# Swapping side chains against a COQ10 START domain protein

A tryptophan on one of the target's helices meets two helices of the binder at once, offering a broad ring for packing and an NH for hydrogen bonding. Nearby lie a second tryptophan and a run of leucines and prolines. This largely hydrophobic site belongs to a Coenzyme Q-binding protein COQ10 START domain-containing protein from Herpotrichiellaceae, and our binder is a 70-residue miniprotein. All structures and outcomes here come from computation, not experiment.

Target sequence: MPALSSIVIDAPPQDVWNVLIDFPGWPEWNTWFLSIRAHSTPLELGTLVTFTNAMSETAKPGTYTARITTWHPEKTEFAWKGGPLPEWLGWTLRGSHWFKLVAQDGGKKTLFDHGEDVEGLLSVLVPSSMVKDLVKQLDKFNGELKRRVEQGPTATPA

Starting binder: DEDDDELVEAFLSFLRYGLEKAKAAGDKEMIRKLETAIDKIENSEEAKEEVKEYVKALLQQYGIDLAKLQ

Co-folded model of the target and the binder:
Amino acid sequence: MPALSSIVIDAPPQDVWNVLIDFPGWPEWNTWFLSIRAHSTPLELGTLVTFTNAMSETAKPGTYTARITTWHPEKTEFAWKGGPLPEWLGWTLRGSHWFKLVAQDGGKKTLFDHGEDVEGLLSVLVPSSMVKDLVKQLDKFNGELKRRVEQGPTATPA
Amino acid sequence: DEDDDELVEAFLSFLRYGLEKAKAAGDKEMIRKLETAIDKIENSEEAKEEVKEYVKALLQQYGIDLAKLQ
């Protein structure tokens, strides 16, 4: 069962996108991803991303390497798949994590659709309580992104 | 350390159970993946060490407790 969260951000999608794809800036505003680094720039389909976060407030943070599996900057959408190392066991369990920005109010606002689903042979063993905790992390991230875009130095009224 | 060795055995037991199910279903791709993984783990100490850390991560990060499935 996927974890889903959405929020309306009072800024155009391009403003939100610029903050969202600036991975080096994430530690300035979000508290869920302790670190995140793309292995190469510019971002594109297949780019490796290494990050540290936790699926819940009580889980120990882990470091994961994911691969961008969806990259549509013209639609302000991207996604990655990854999970715990080693990569050769990744088919048994991996997270599919997506970020999608939808223009609203004539492009003056953004609906941010944010989610993650756990895939693989072992996914049926993930407790429902863990999924609920993941939704809380998504909600927190969404609120922090909204605050950063609307009140931060990179926010630009359109 | 002995608890860590149990993690590898728990993971192998789950994979072997999965292999029986895949064979019954005629899922050739899953059979290949499972047989390859089981063989690697059985014949490589490096792979066993990687599995120990993977199983710990499954519990710590995702709440998956393979030891309880034994």
């Amino acid at each position: 069962m996927p974890a889903l969260s959405s929020i309306v951000i009072d800024a155009p999608p391009q403003d939100v996108w610029n903050v969202l794809i600036d991975f080096p800036g994430w530690p300035e505003w979000n508290t869920w991803f302790l670190s995140i680094r793309a292995h190469s720039t510019p971002l594109e389909l297949g780019t490796l991303v290494t990050f540290t976060n936790a699926m819940s407030e009580t889980a120990k943070p882990g470091t994961y390497t994911a691969r961008i599996t969806t990259w549509h900057p013209e639609k302000t959408e991207f996604a990655w798949k990854g999970g715990p190392l080693p990569e050769w066991l990744g088919w048994t369990l991996r997270g599919s994590h997506w970020f999608k920005l939808v223009a609203q109010d004539g492009g003056k606002k953004t609906l941010f659709d944010h989610g993650e689903d756990v895939e693989g042979l072992l996914s049926v063993l993930v407790p429902s309580s863990m999924v609920k905790d993941l939704v809380k992390q998504l909600d927190k991230f969404n609120g922090e992104l909204k605050r950063r875009v609307e009140q931060g130095p990179t926010a630009t009224p359109a | 350390d002995e608890d860590d060795d149990e993690l590898v055995e728990a993971f192998l037991s789950f994979l072997r159970y999965g292999l029986e199910k895949a064979k019954a279903a005629g899922d050739k791709e899953m059979i290949r993946k499972l047989e390859t993984a089981i063989d690697k783990i059985e014949n490589s100490e490096e792979a066993k060490e990687e599995v120990k850390e993977y199983v710990k991560a499954l519990l710590q990060q995702y709440g998956i407790d393979l030891a309880k499935l034994q």

That first tryptophan is the target's Trp88. Every swap below is made in the binder, and each design is compared with the working design, the best one so far.

## Design 1: Phe11 to Leu, Ala47 to Leu

Q: Is this variant predicted to be a weaker or stronger partner for the target?

A: Much weaker, it appears. In helix 1, Phe11 rests on the target's Leu89, a contact the smaller leucine loses. In helix 3, Leu47 meets the target's Trp88 as alanine did, but the binder's Glu50 loses its hydrogen bond to that ring. Either swap could be responsible.

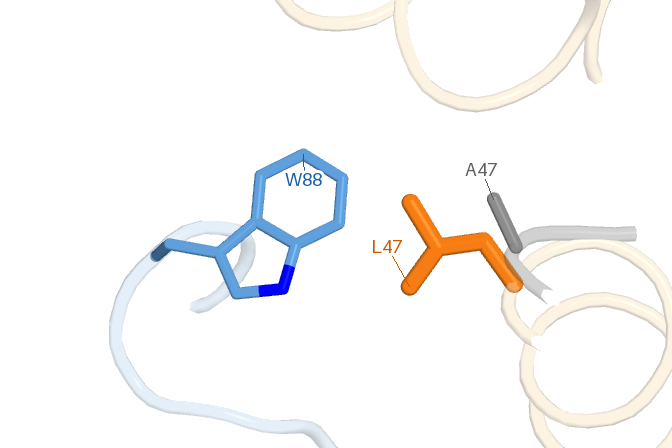
Ala47 to Leu beside the target's Trp88, with the old side chain gray, the new one orange and target residues blue. Here and below, any dashes link polar atoms that lie close in one sampled model; the discussion ignores those that don't recur across predictions.

## Design 2: Phe11 to Tyr, Leu66 to Phe

Q: Do these swaps weaken the modelled interaction?

A: Yes, greatly. Tyr11 keeps the target's Leu89, reaches Leu122 and hydrogen-bonds to Thr92, while loop position 66 stays peripheral. However, the binder's Tyr54 loses its hydrogen bond to the target's Leu89 backbone, and Phe14 leaves the target's Leu121. The new contacts may come at the expense of better ones.

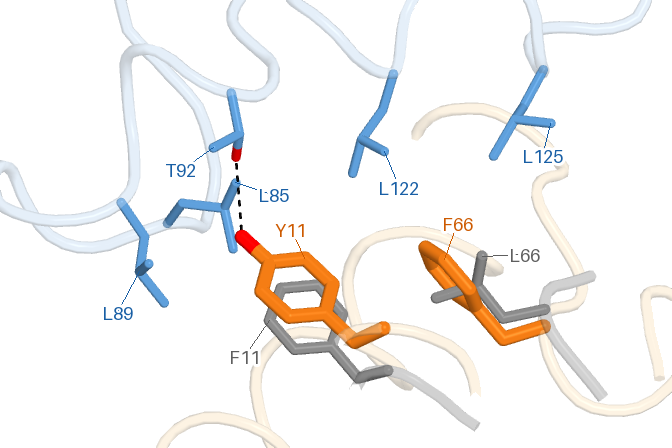
Phe11 to Tyr and Leu66 to Phe, with the target's Leu89, Thr92, Leu122 and Leu125.

## Design 3: Phe14 to Tyr, Gly18 to Asn

Q: Does this pair strengthen predicted binding?

A: Yes, it does. Tyr14 preserves phenylalanine's packing on the target's Leu121, Leu122 and Leu125. One turn along helix 1, Asn18 reaches the target's Leu121, where glycine made no lasting contact. Fuller coverage of this leucine patch plausibly helps, though the swaps cannot be credited separately. Both enter the working design.

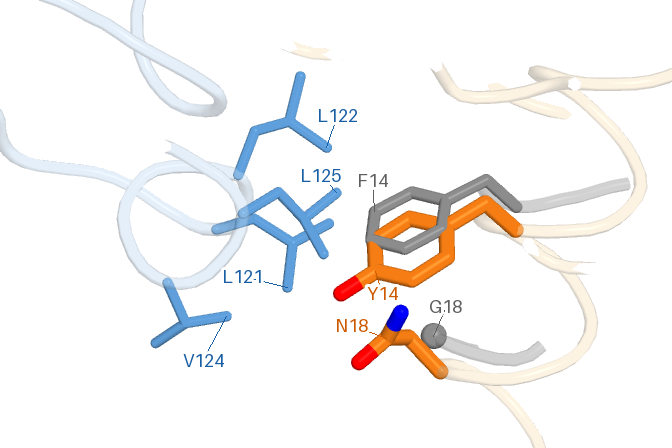
Phe14 to Tyr and Gly18 to Asn beside the target's Leu121, Leu122, Val124 and Leu125.

## Design 4: Tyr54 to Lys, Tyr62 to Phe, Ile64 to Val

Q: Is this variant expected to bind worse than the working design?

A: Yes, far worse. In helix 3, Lys54 keeps the target's Pro84 and Pro86 but loses tyrosine's hydrogen bonds to Thr92 and the Leu89 backbone. Phe62 shifts from the target's Met55 and Pro84 toward Pro127 and Met130. In the following loop, the shorter Val64 retains only the target's Leu125, giving up Leu93, Leu122 and Val126.

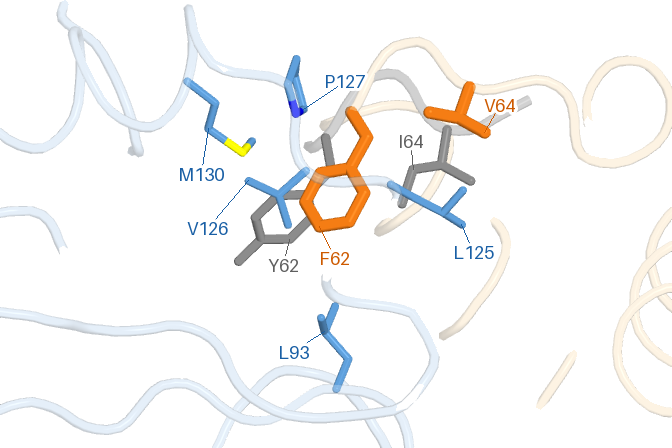
Tyr62 to Phe and Ile64 to Val near the target's Leu93, Leu125 and Met130, with the old binder laid onto the new pose.

## Design 5: Leu34 to Ser, Tyr54 to His

Q: Is this variant predicted to bind more tightly than the working design?

A: No, less tightly. In helix 2, the small, polar Ser34 only grazes the target's Trp91, which leucine packed against. His54 lies on the target's Pro84, Leu85 and Pro86 but makes neither of tyrosine's hydrogen bonds, perhaps for lack of reach.

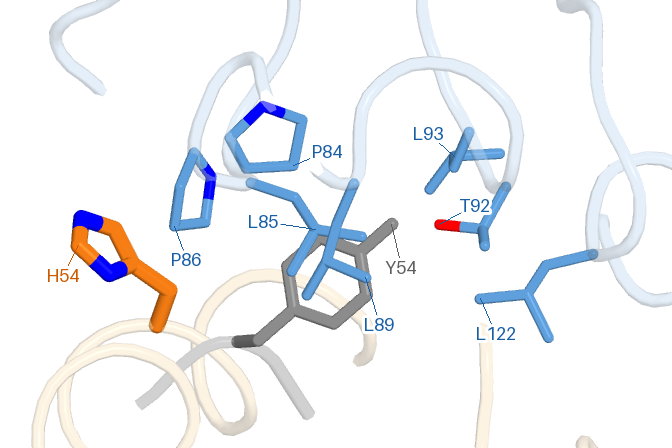
Tyr54 to His among the target's Pro84, Leu85, Pro86, Leu89 and Thr92.

## Design 6: Leu58 to Met, Gln60 to Glu

Q: Should this count as a predicted gain in binding?

A: No, it is about neutral. Both swaps sit in helix 3. Met58 stays hydrophobic and keeps the target's Leu122, though it loses Leu93. Glu60, like glutamine, merely brushes the target's Ala59 and Lys60, so its charge finds no firm partner. The working design stands.

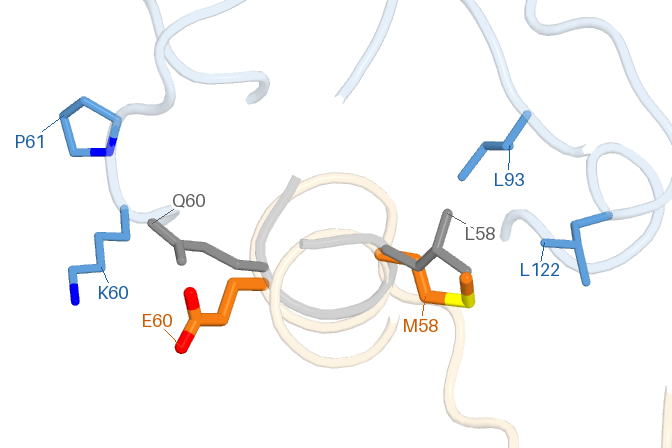
Leu58 to Met and Gln60 to Glu, with the target's Lys60, Pro61, Leu93 and Leu122.

## Design 7: Tyr14 to Asp, Leu58 to Phe

Q: Do these swaps make a weaker or stronger partner in the prediction?

A: Much weaker, it appears, and no reliable complex emerges to inspect. Tyr14 and Leu58 both pack against target leucines, sharing Leu122. Burying aspartate's charge there would probably be costly, and the bulkier Phe58 may not fit.

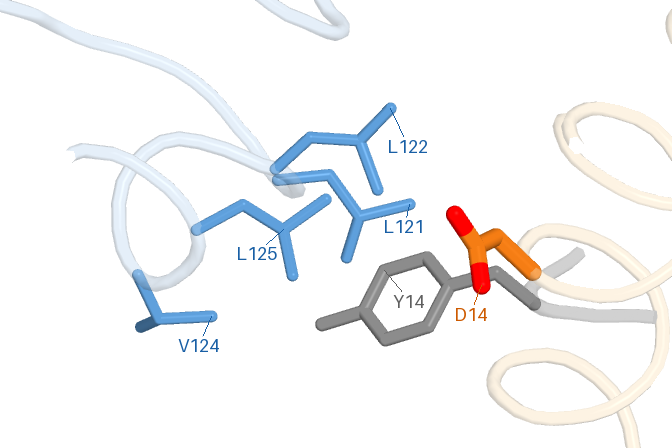
Tyr14 to Asp beside the target's Leu121, Leu122, Val124 and Leu125.

## Design 8: Leu34 to Trp, Lys40 to Thr

Q: Is this pair expected to weaken the interaction?

A: Yes, severely, and the binder's placement becomes uncertain. In the working design, helix 2 sets Leu34 against the target's Trp91 and Lys40 against Trp88. Tryptophan might crowd the first contact, while threonine lacks the long hydrocarbon stem that lysine can lay along a ring.

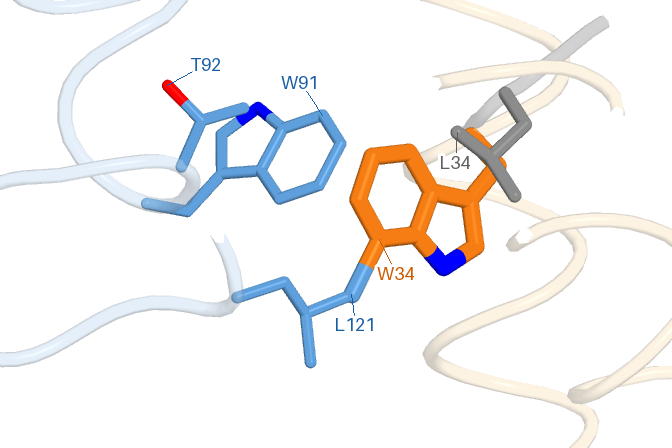
Leu34 to Trp near the target's Trp91, Thr92 and Leu121.

## Design 9: Ala37 to Gly, Lys40 to Arg, Tyr54 to Lys

Q: Does this trio strengthen modelled binding?

A: No, binding gets weaker. Position 37 in helix 2 is marginal before and after, and Arg40 still lies against the target's Trp88. Lys54 again lacks tyrosine's hydrogen bonds, and the binder's Glu50 loses its bond to the target's Trp88. Those missing polar anchors are a likely cause.

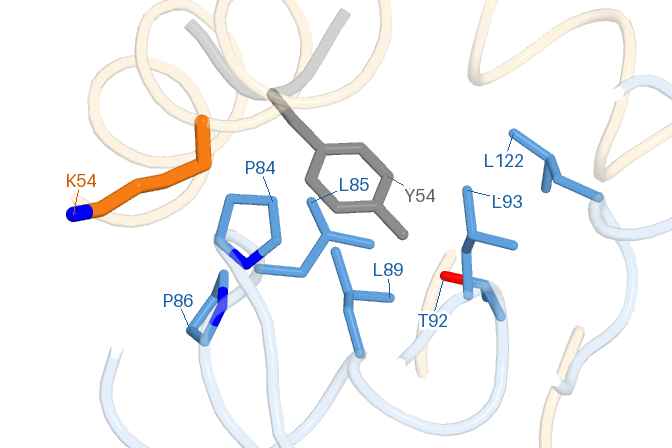
Tyr54 to Lys among the target's Pro84, Leu85, Pro86, Leu89 and Thr92.

## Design 10: Leu34 to Pro, Ala57 to Gly, Ala67 to Ser

Q: Is this variant a worse predicted binder than the working design?

A: No, it is roughly equivalent. Proline often disrupts helices, yet Pro34 maintains contact with the target's Trp91, and the binder's Leu15 joins in. Gly57 gives up alanine's contact with the target's Pro84, while loop position 67 stays off the interface. Gains and losses may cancel, and none of the swaps is kept.

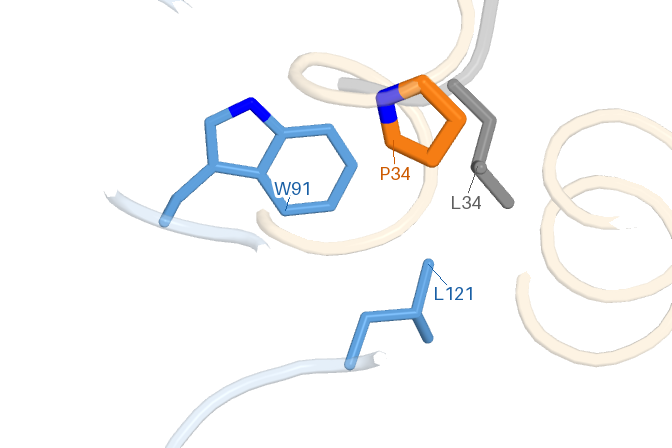
Leu34 to Pro beside the target's Trp91 and Leu121.

## Design 11: Lys33 to Ile, Val51 to Leu, Ala57 to Phe

Q: Does this variant bind more tightly in the model?

A: No, far less tightly. Ile33 takes over lysine's contact with the target's Trp91, but Leu51 loses valine's contact with Trp88. Phe57 spreads from the target's Pro84 onto Gly62 and Tyr64, while the binder's Met30, Tyr62 and Ile64 each lose a partner. Added bulk in helix 3 may unsettle the fit.

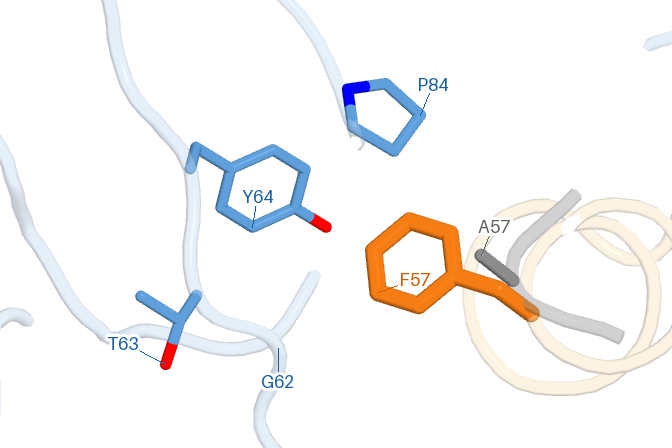
Ala57 to Phe with the target's Gly62, Thr63, Tyr64 and Pro84.

## Design 12: Lys33 to Phe, Tyr62 to Leu, Ile64 to Val

Q: Should we expect a gain in binding here?

A: No, a large loss is predicted, with no trustworthy bound arrangement. Lys33 normally meets the target's Trp91, while Tyr62 and Ile64 both cover the target's Leu93. Shrinking these two neighbors together could leave that hydrophobic patch underfilled, though Phe33 may also contribute.

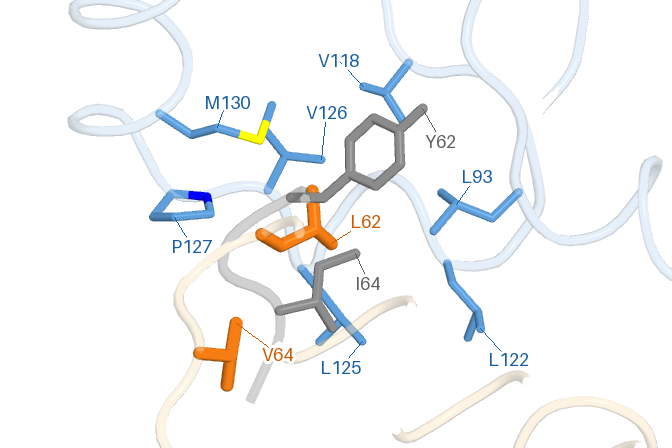
Tyr62 to Leu and Ile64 to Val near the target's Leu93, Val118, Leu125 and Val126.

## Design 13: Tyr14 to Leu, Lys40 to Ile

Q: Is this variant a weaker or stronger partner, as computed?

A: Weaker, it appears. Ile40 still meets the target's Trp88, but Leu14 holds only Leu122, releasing Leu121 and Leu125. The binder's Tyr54 also loses its bond to the target's Leu89 backbone. Spanning the leucine patch seems to take an aromatic ring's breadth.

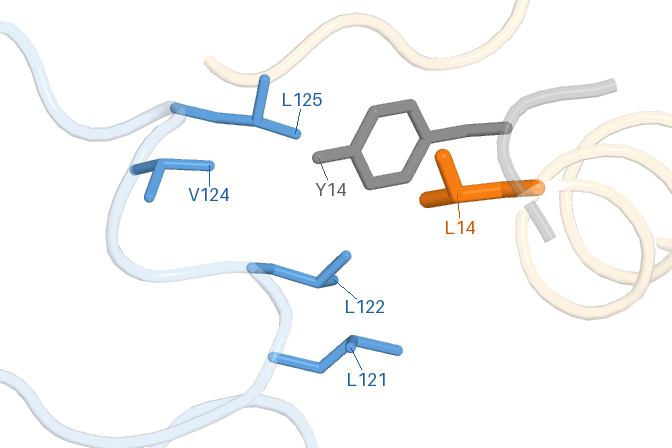
Tyr14 to Leu beside the target's Leu121, Leu122, Val124 and Leu125.

## Design 14: Ala57 to Gly, Gln60 to Asp, Tyr62 to Phe

Q: Do these swaps weaken the predicted interaction?

A: No, it tightens. Gly57 releases the target's Pro84, but Asp60, where glutamine hardly made contact, packs against the target's Lys60 and forms a backbone-to-backbone hydrogen bond with it. Phe62 keeps the target's Met55, Pro84 and Leu93, trading Val118 for Tyr64.

Helix 3 may simply sit better against this edge. Gly57 and that backbone bond also appear in neutral Design 10, and Phe62 in much weaker Design 4, so no single swap earns the credit. All three join the working design.

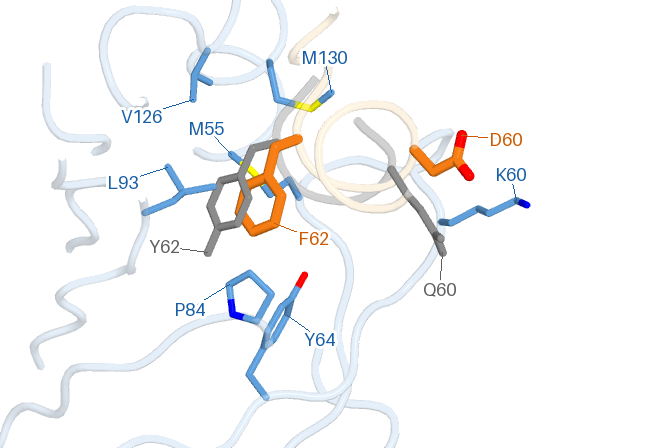
Tyr62 to Phe and Gln60 to Asp, with the target's Met55, Lys60, Tyr64, Pro84 and Leu93.

## Design 15: Ser13 to Asn, Gln61 to His

Q: Is this pair predicted to strengthen binding?

A: No, binding gets weaker. Position 13 in helix 1 makes no lasting contact either way. In helix 3, His61 trades glutamine's hydrogen bond to the target's Tyr64 for one to the Lys60 backbone, and the binder's Asp60 loses its own bond there. That looks like a poor exchange.

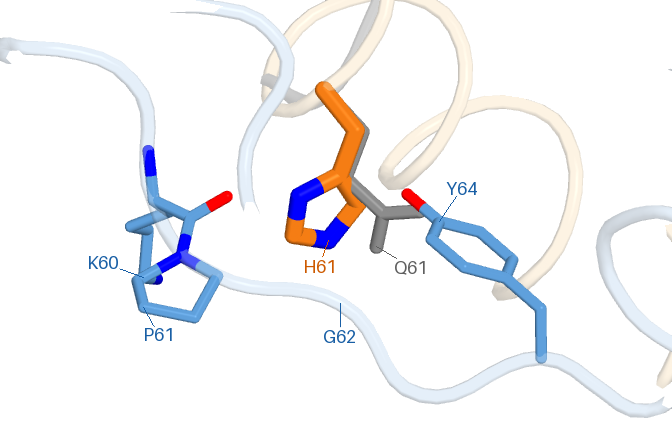
Gln61 to His with the target's Lys60, Pro61, Gly62 and Tyr64.

## Design 16: Leu15 to Val, Asp60 to Arg, Gln61 to Leu

Q: Does this variant bind worse than the working design in the prediction?

A: Yes, much worse. Val15 loses leucine's faint contact with the target's Leu121. Arg60 comes away from the target's Lys60, possibly through charge repulsion. Leu61 packs on the target's Met55 and Tyr64, but its side chain cannot hydrogen-bond as glutamine's did.

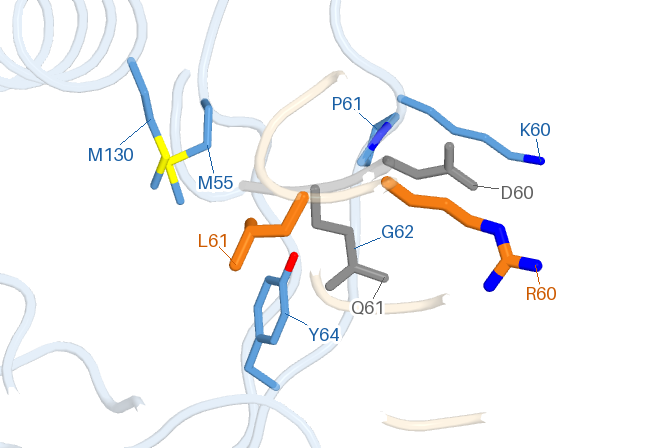
Gln61 to Leu and Asp60 to Arg near the target's Met55, Lys60 and Tyr64.

## Design 17: Tyr54 to His, Leu58 to Tyr, Ile64 to Val

Q: Is this variant expected to bind more tightly than the working design?

A: No, far less tightly. Tyr58 leaves the target's Leu122 for a broad patch including Tyr64, Pro84 and Leu93, and hydrogen-bonds to the Gly82 and Gly95 backbones. Meanwhile His54 loses both of tyrosine's hydrogen bonds and nearly all its packing, and Val64 drops the target's Leu93 and Leu122. The new contacts evidently do not compensate.

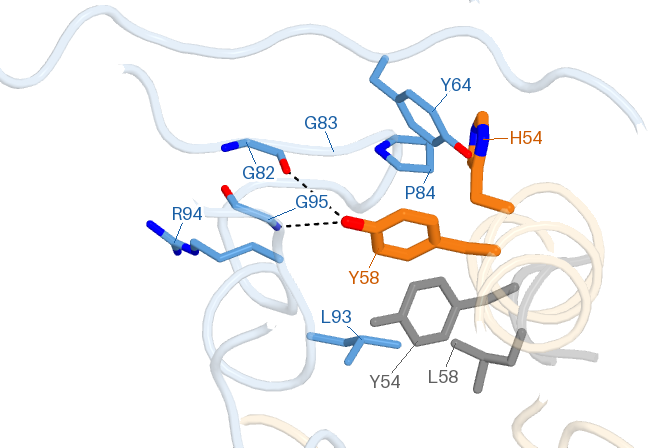
Leu58 to Tyr and Tyr54 to His, with the target's Tyr64, Gly82, Pro84, Leu93 and Gly95.

## What this target wants from a binder

Design 14 is the best overall, with a confidently modelled interface and better predicted binding than the start. It carries Phe14 to Tyr, Gly18 to Asn, Ala57 to Gly, Gln60 to Asp and Tyr62 to Phe.

Final binder: DEDDDELVEAFLSYLRYNLEKAKAAGDKEMIRKLETAIDKIENSEEAKEEVKEYVKGLLDQFGIDLAKLQ

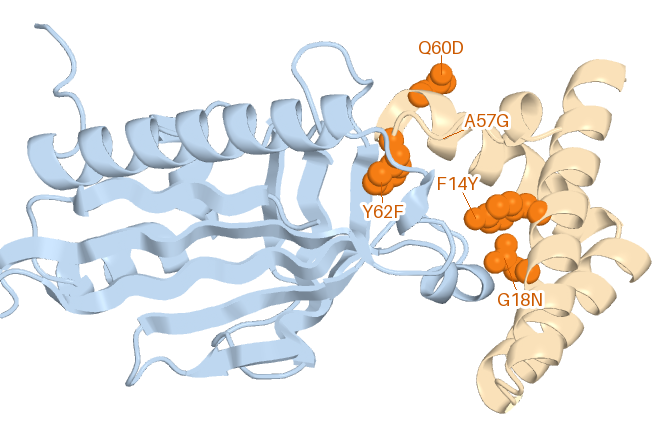
The final complex, with the target pale blue, the binder pale orange and side chains that differ from the start as orange spheres.

Because swaps always come in groups, lessons about single positions are inferences. The predictions favor tyrosine at binder position 54, whose ring packs on the target's Pro84, Pro86 and Leu89 and whose hydrogen bonds reach Thr92 and the Leu89 backbone. In helix 1, they favor Phe11 against the target's Leu89, and an aromatic ring at 14, accompanied by Asn18, over the Leu121 patch.

The binder's Met30, Lys33 and Leu34 supply hydrocarbon surface for the target's Trp91. Lys40, Ile41, Ala47 and Val51 do the same for the target's Trp88, with Glu50 adding a hydrogen bond. Farther along, the predictions favor leucine or methionine at 58, the Gly57, Asp60 and Phe62 combination, Gln61 bonded to the target's Tyr64, and isoleucine at 64.

They disfavor designs that replace Tyr54 or Gln61, shorten Ile64, put a charge or a smaller side chain at 14, or add bulky rings at 34, 57 or 58. Here, new contacts seldom pay when established ones are lost.